Designing a minibinder against a C-type lysozyme inhibitor domain

Our target was a C-type lysozyme inhibitor domain-containing protein from Pseudomonadota. The site lay across its beta strands and neighbouring loops, and the binder had 67 residues in three helices. All the structures and binding outcomes I describe came from computation, and none was measured.

The target sequence: MKTIFAATLAILIALPNAGNSAVMKCQMNIMRIENGEMSGTPHRVAEAILTADAHQFYAVVGERIISSPILSENKGNLAAYHSGAAYFMRKDSFGVIYDDFGYVFDECEKVA

The starting binder: NEYVEEAKEFIKDVLKKNGASKETKKFLIAFLYFMIYLVEKKYPGLDIEEKKEALSFIRSEIKKLRQ

Here is the predicted structure of the unmutated complex.
Amino acid sequence: MKTIFAATLAILIALPNAGNSAVMKCQMNIMRIENGEMSGTPHRVAEAILTADAHQFYAVVGERIISSPILSENKGNLAAYHSGAAYFMRKDSFGVIYDDFGYVFDECEKVA
Amino acid sequence: NEYVEEAKEFIKDVLKKNGASKETKKFLIAFLYFMIYLVEKKYPGLDIEEKKEALSFIRSEIKKLRQ
């Protein structure tokens, strides 16, 4: 059985959660990665409506939806790796990182 | 530098749990890029020398993980 990602994903076991979710307006920034280094300065490209709870997040950017898998906690960072993308939640910042570029959602404000 | 120590512990724990497979290395490299962003853009409490130290460490770790 080739469930090799199961070993990596085993650290990503979701816990049932009756906690609250948060809806925020965040800035989506892009960073480019070239030759193993960040190329240029990350910059804002869009606003996103981001929903997060203790285990996962998703962001709506225009007509696109970017959804994290269930995240696992490690040393104050919630993280997961799925389908070639790494997902991170740390305090008030959220990351979706691919091989050649990444998005970071920050400057989040709770929607009142 | 607490951010360097946090990154060291994250890398150590992930490698201990998952080994140094290609997928695990990709995941750790992605984590390190996320940390570069945070150090450069989010942590106004770091002075310039602490930033340089953290970025130097992070870039060195990325190089190690690539081969």

Each variant was built on the current lead, the best design up to that point, and substitutions were always in the binder.

We began with F31V, in helix 2, where the phenylalanine had rested against target F88. What followed for predicted binding was severe impairment. The variant could not be placed reliably on the target, so I can only infer that valine was too small to replace the ring.

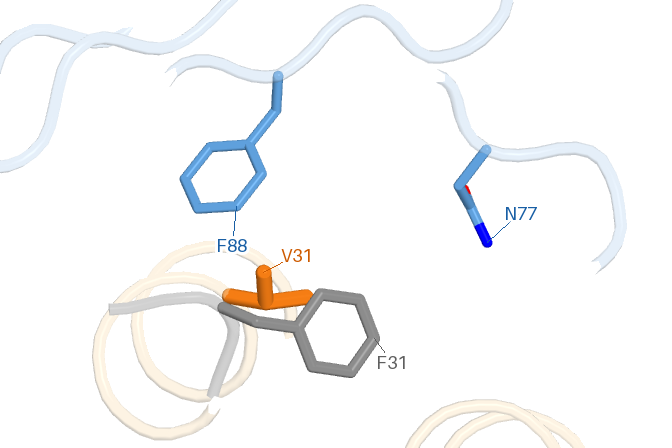
F31V beside target N77 and F88, with the old side chain gray, the new one orange and target residues blue. Throughout, dashed lines are the polar contacts of just the one model drawn; a bond that most other predictions lack is treated as absent in the text.

Next came D13N, in helix 1, where the aspartate had only grazed target N74. If I had to sum up the prediction in a word, it'd be better. The asparagine hydrogen-bonded to that residue, perhaps because an amide can donate as well as accept. This variant became the current lead.

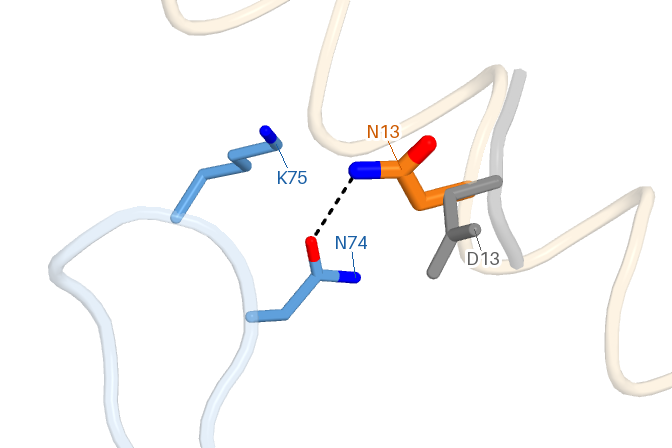
D13N with target N74 and K75.

F10I replaced a helix 1 ring that had lain against target N74, N77 and A79. Owing to this substitution, the modelled complex weakened. Isoleucine only brushed the asparagines, and binder F27 lost contact with target A80 and A86, suggesting that the ring also helped seat helix 2.

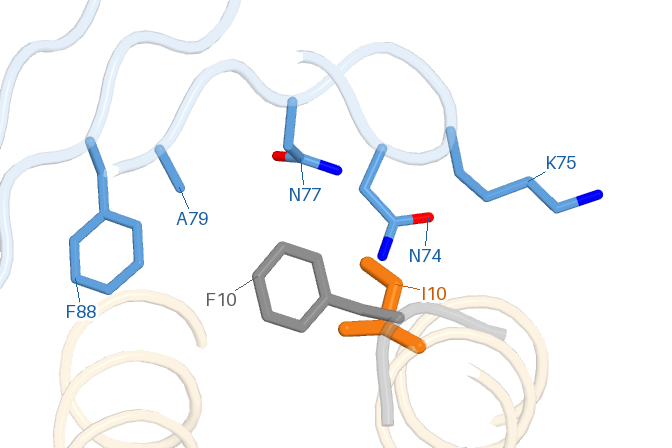
F10I with target N74, N77 and A79.

F27M, Y37N and R66Y arrived together. Binder F27 had covered target A79, A80, Y81, A86 and F88; binder Y37 had hydrogen-bonded to target N29 and D106; and binder R66 had touched target G36. When these were introduced, the predicted complex was far weaker. M27 kept only target A80 and Y81, N37 kept the bond to target D106 but lost N29, and Y66 still met target G36. Losing the aromatic rings probably mattered, though I cannot blame any single substitution.

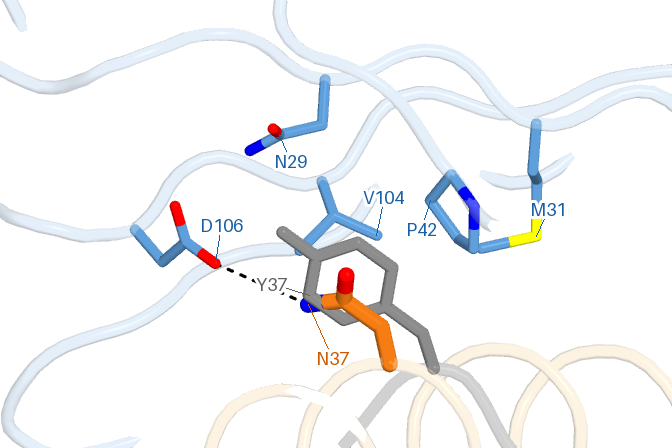
Y37N with target N29, P42, V104 and D106.

F31W enlarged the ring that sat against target F88. The computed outcome was a less stable complex. Tryptophan kept that contact and reached target N77, but binder F10 lost target A79 and binder L38 lost target R90. The extra bulk may have displaced its neighbours.

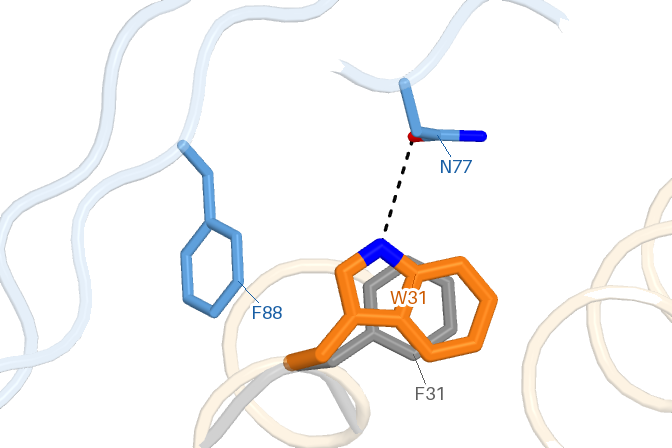
F31W with target N77 and F88.

The binder was then changed by K26L, in helix 2, where lysine had formed a salt bridge with target D99. What followed for predicted binding was no net effect, and the lysine stayed. Leucine merely skimmed target Y81, so the bridge seemed dispensable, as surface salt bridges often are.

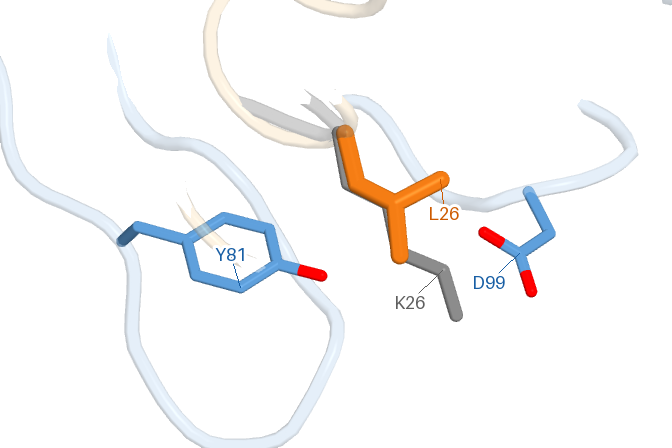
K26L with target Y81 and D99.

Y33F removed the hydroxyl from a helix 2 tyrosine that had touched target I33 and hydrogen-bonded to the backbone of G36 and E37. In a word, the prediction was better, and this became the current lead. Phenylalanine nestled against target I33, G36, E37 and M38. That loop apparently preferred a nonpolar ring, perhaps because the hydroxyl's bonds did not repay the cost of leaving water.

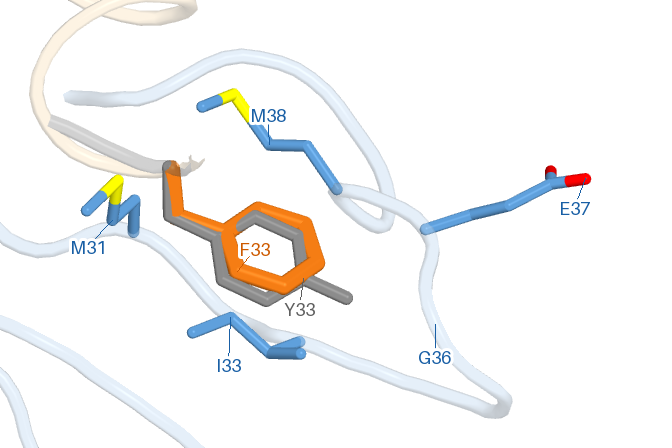
Y33F with target I33, G36, E37 and M38.

L38N put an amide where a helix 2 leucine had leaned on target R90. With this substitution, the modelled complex stayed about as stable as before, and the current lead was unchanged. Asparagine hydrogen-bonded to target S93, plausibly an even trade for the lost packing.

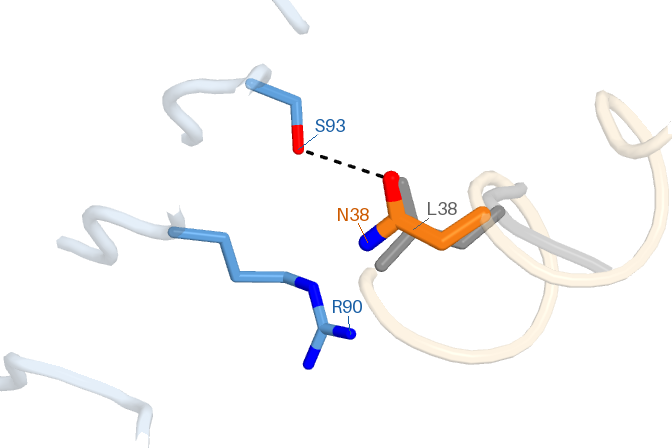
L38N with target R90 and S93.

The next variant combined N13S, A30Y and R66S. Binder N13 had bonded to target N74, binder A30 had touched target F88 and I97, and binder R66 had met target N35 and G36. Once these went in, the predicted complex was weaker. S13 touched target K75 instead, binder K17 picked up a bond to target N74, and S66 made no lasting contact. Y30 spread across target Y81, A86, I97 and Y98 and bonded to D99, which lost its bridge to binder K26. The losses at positions 13 and 66 may have outweighed the gains, but the effects were not separated.

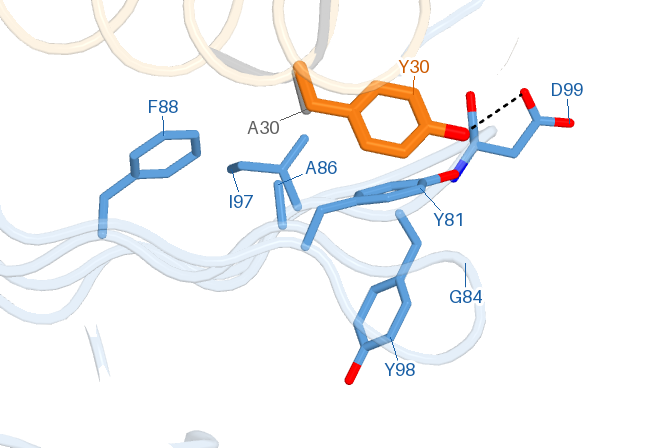
A30Y with target Y81, A86, I97, Y98 and D99.

L65I altered a helix 3 residue with no consistent target contact. The computed outcome was an essentially unchanged complex, so leucine remained. Isoleucine did not engage the target either, which likely explained the result.

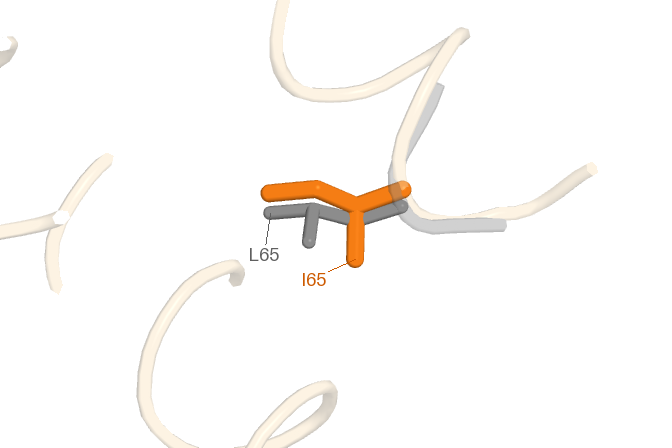
L65I, with no target residue near enough to show.

With E9Y, the binder was changed in helix 1, where glutamate had rested on target K75. No net effect on predicted binding followed, and the substitution was dropped. Tyrosine touched target N74 and K75, but binder N13 lost its bond to N74, so gain and loss may have cancelled.

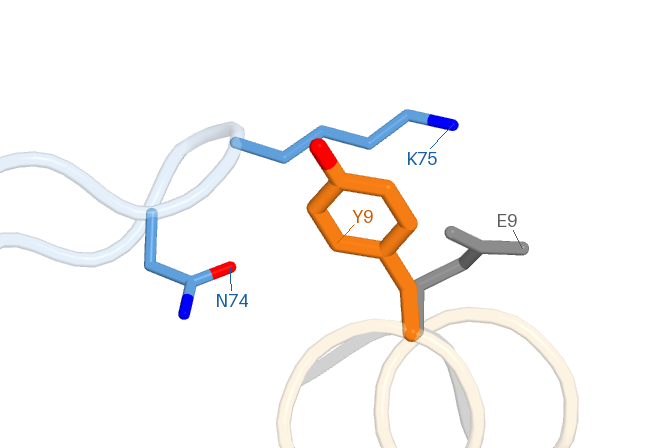
E9Y with target N74 and K75.

Then came L38N, K42N and I58Y together. In the current lead, L38 had touched target R90, while binder K42 and I58 had no persistent target partner. My one word for this prediction would be better, and all three were carried forward. N38 hydrogen-bonded to target S93 and N42 to target D106, while Y58 stayed off the interface. Binder E6 also gained contact with target K75, and binder M35 with target R90. Since L38N alone had been neutral, I suspect N42, although Y58 or a joint effect could have been responsible.

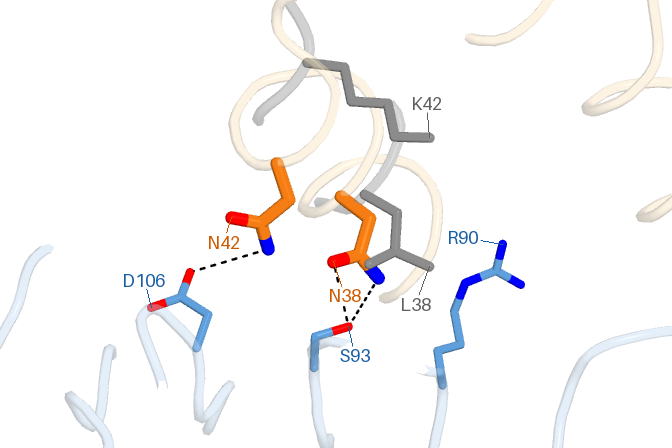
K42N and L38N with target R90, S93 and D106, the old binder overlaid on the new pose.

F10W put a larger ring where phenylalanine had met target N74, N77 and A79. After this substitution, the modelled complex held much as before, and phenylalanine was retained. Tryptophan hydrogen-bonded with target N74 and reached F88, while binder E6 lost target K75. Given the isoleucine result, this position seemed to need an aromatic ring.

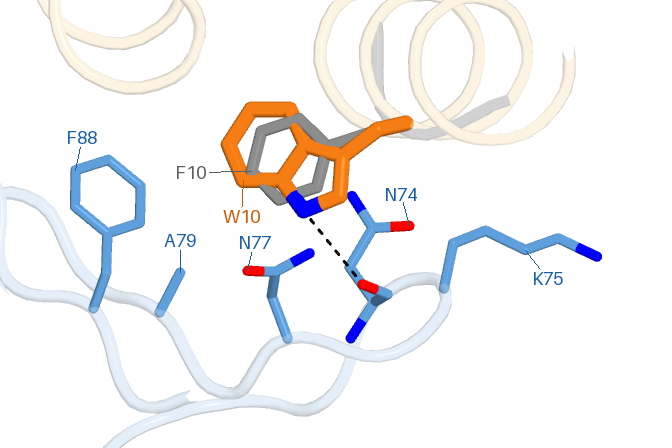
F10W with target N74, N77, A79 and F88.

F31Y added a hydroxyl to the ring facing target F88. When it was introduced, the predicted complex was little different, and the current lead stood. Tyrosine kept the same contact. Set beside valine and tryptophan, that suggested a space sized for a single ring.

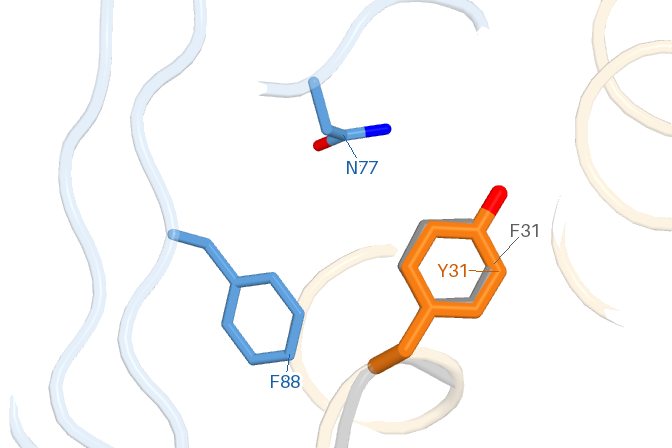
F31Y with target N77 and F88.

A30K lengthened a small helix 2 residue that had touched target F88 and I97. The computed outcome left stability about the same, so alanine stayed. Lysine hydrogen-bonded to target Y81 and the G84 backbone and formed a salt bridge with D99, while binder K26 lost its hold on target Y81 and D99. One lysine had apparently just taken over from another.

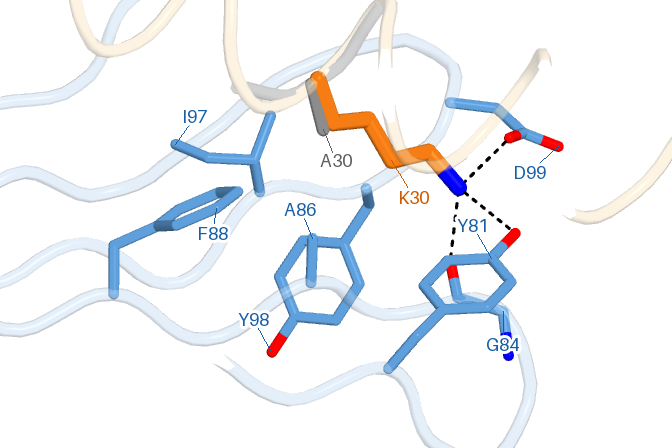
A30K with target Y81, G84, I97 and D99.

The binder was also changed by E6Y, in helix 1, where glutamate had touched target K75, hydrogen-bonded to N77 and formed a salt bridge with R90. What followed for predicted binding was impairment. Tyrosine kept target K75 and N77 but lost the bridge. Binder F10 and M35 lost target A79 and R90 respectively, although binder F34 gained target I97. The negative charge probably helped anchor this helix.

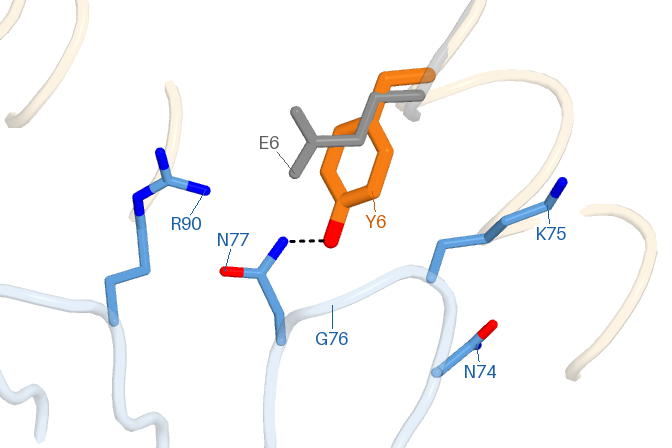
E6Y with target K75, N77 and R90.

The best design overall carried D13N, Y33F, L38N, K42N and I58Y. It was predicted to bind far better than the start, with a confidently modelled interface.

Its sequence: NEYVEEAKEFIKNVLKKNGASKETKKFLIAFLFFMIYNVEKNYPGLDIEEKKEALSFYRSEIKKLRQ

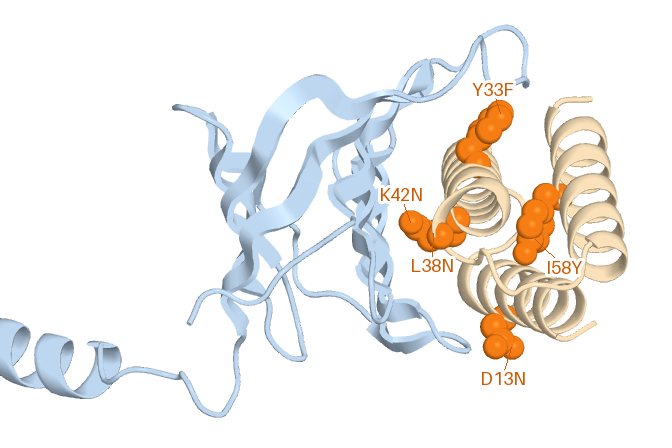
The final complex, with the target pale blue, the binder pale orange and side chains that differ from the start as orange spheres.

So what did this target want? The predictions favored an aromatic core on the binder: a single ring at 31 against target F88, phenylalanine or tryptophan at 10, and phenylalanine at 33 against the loop around target G36. Binder F27 and Y37 looked worth keeping, though they were only replaced together, and F34 lay broadly across the target's strands but was never varied.

Around that core, they favored a glutamate at binder position 6 for target R90, an amide at 13 for target N74 and, less certainly, amides at 38 and 42 for target S93 and D106. They argued against small branched residues at 10 or 31, tryptophan at 31 and tyrosine at 6. Extra contacts from 9 or 30 brought no predicted gain when a neighbour lost its own.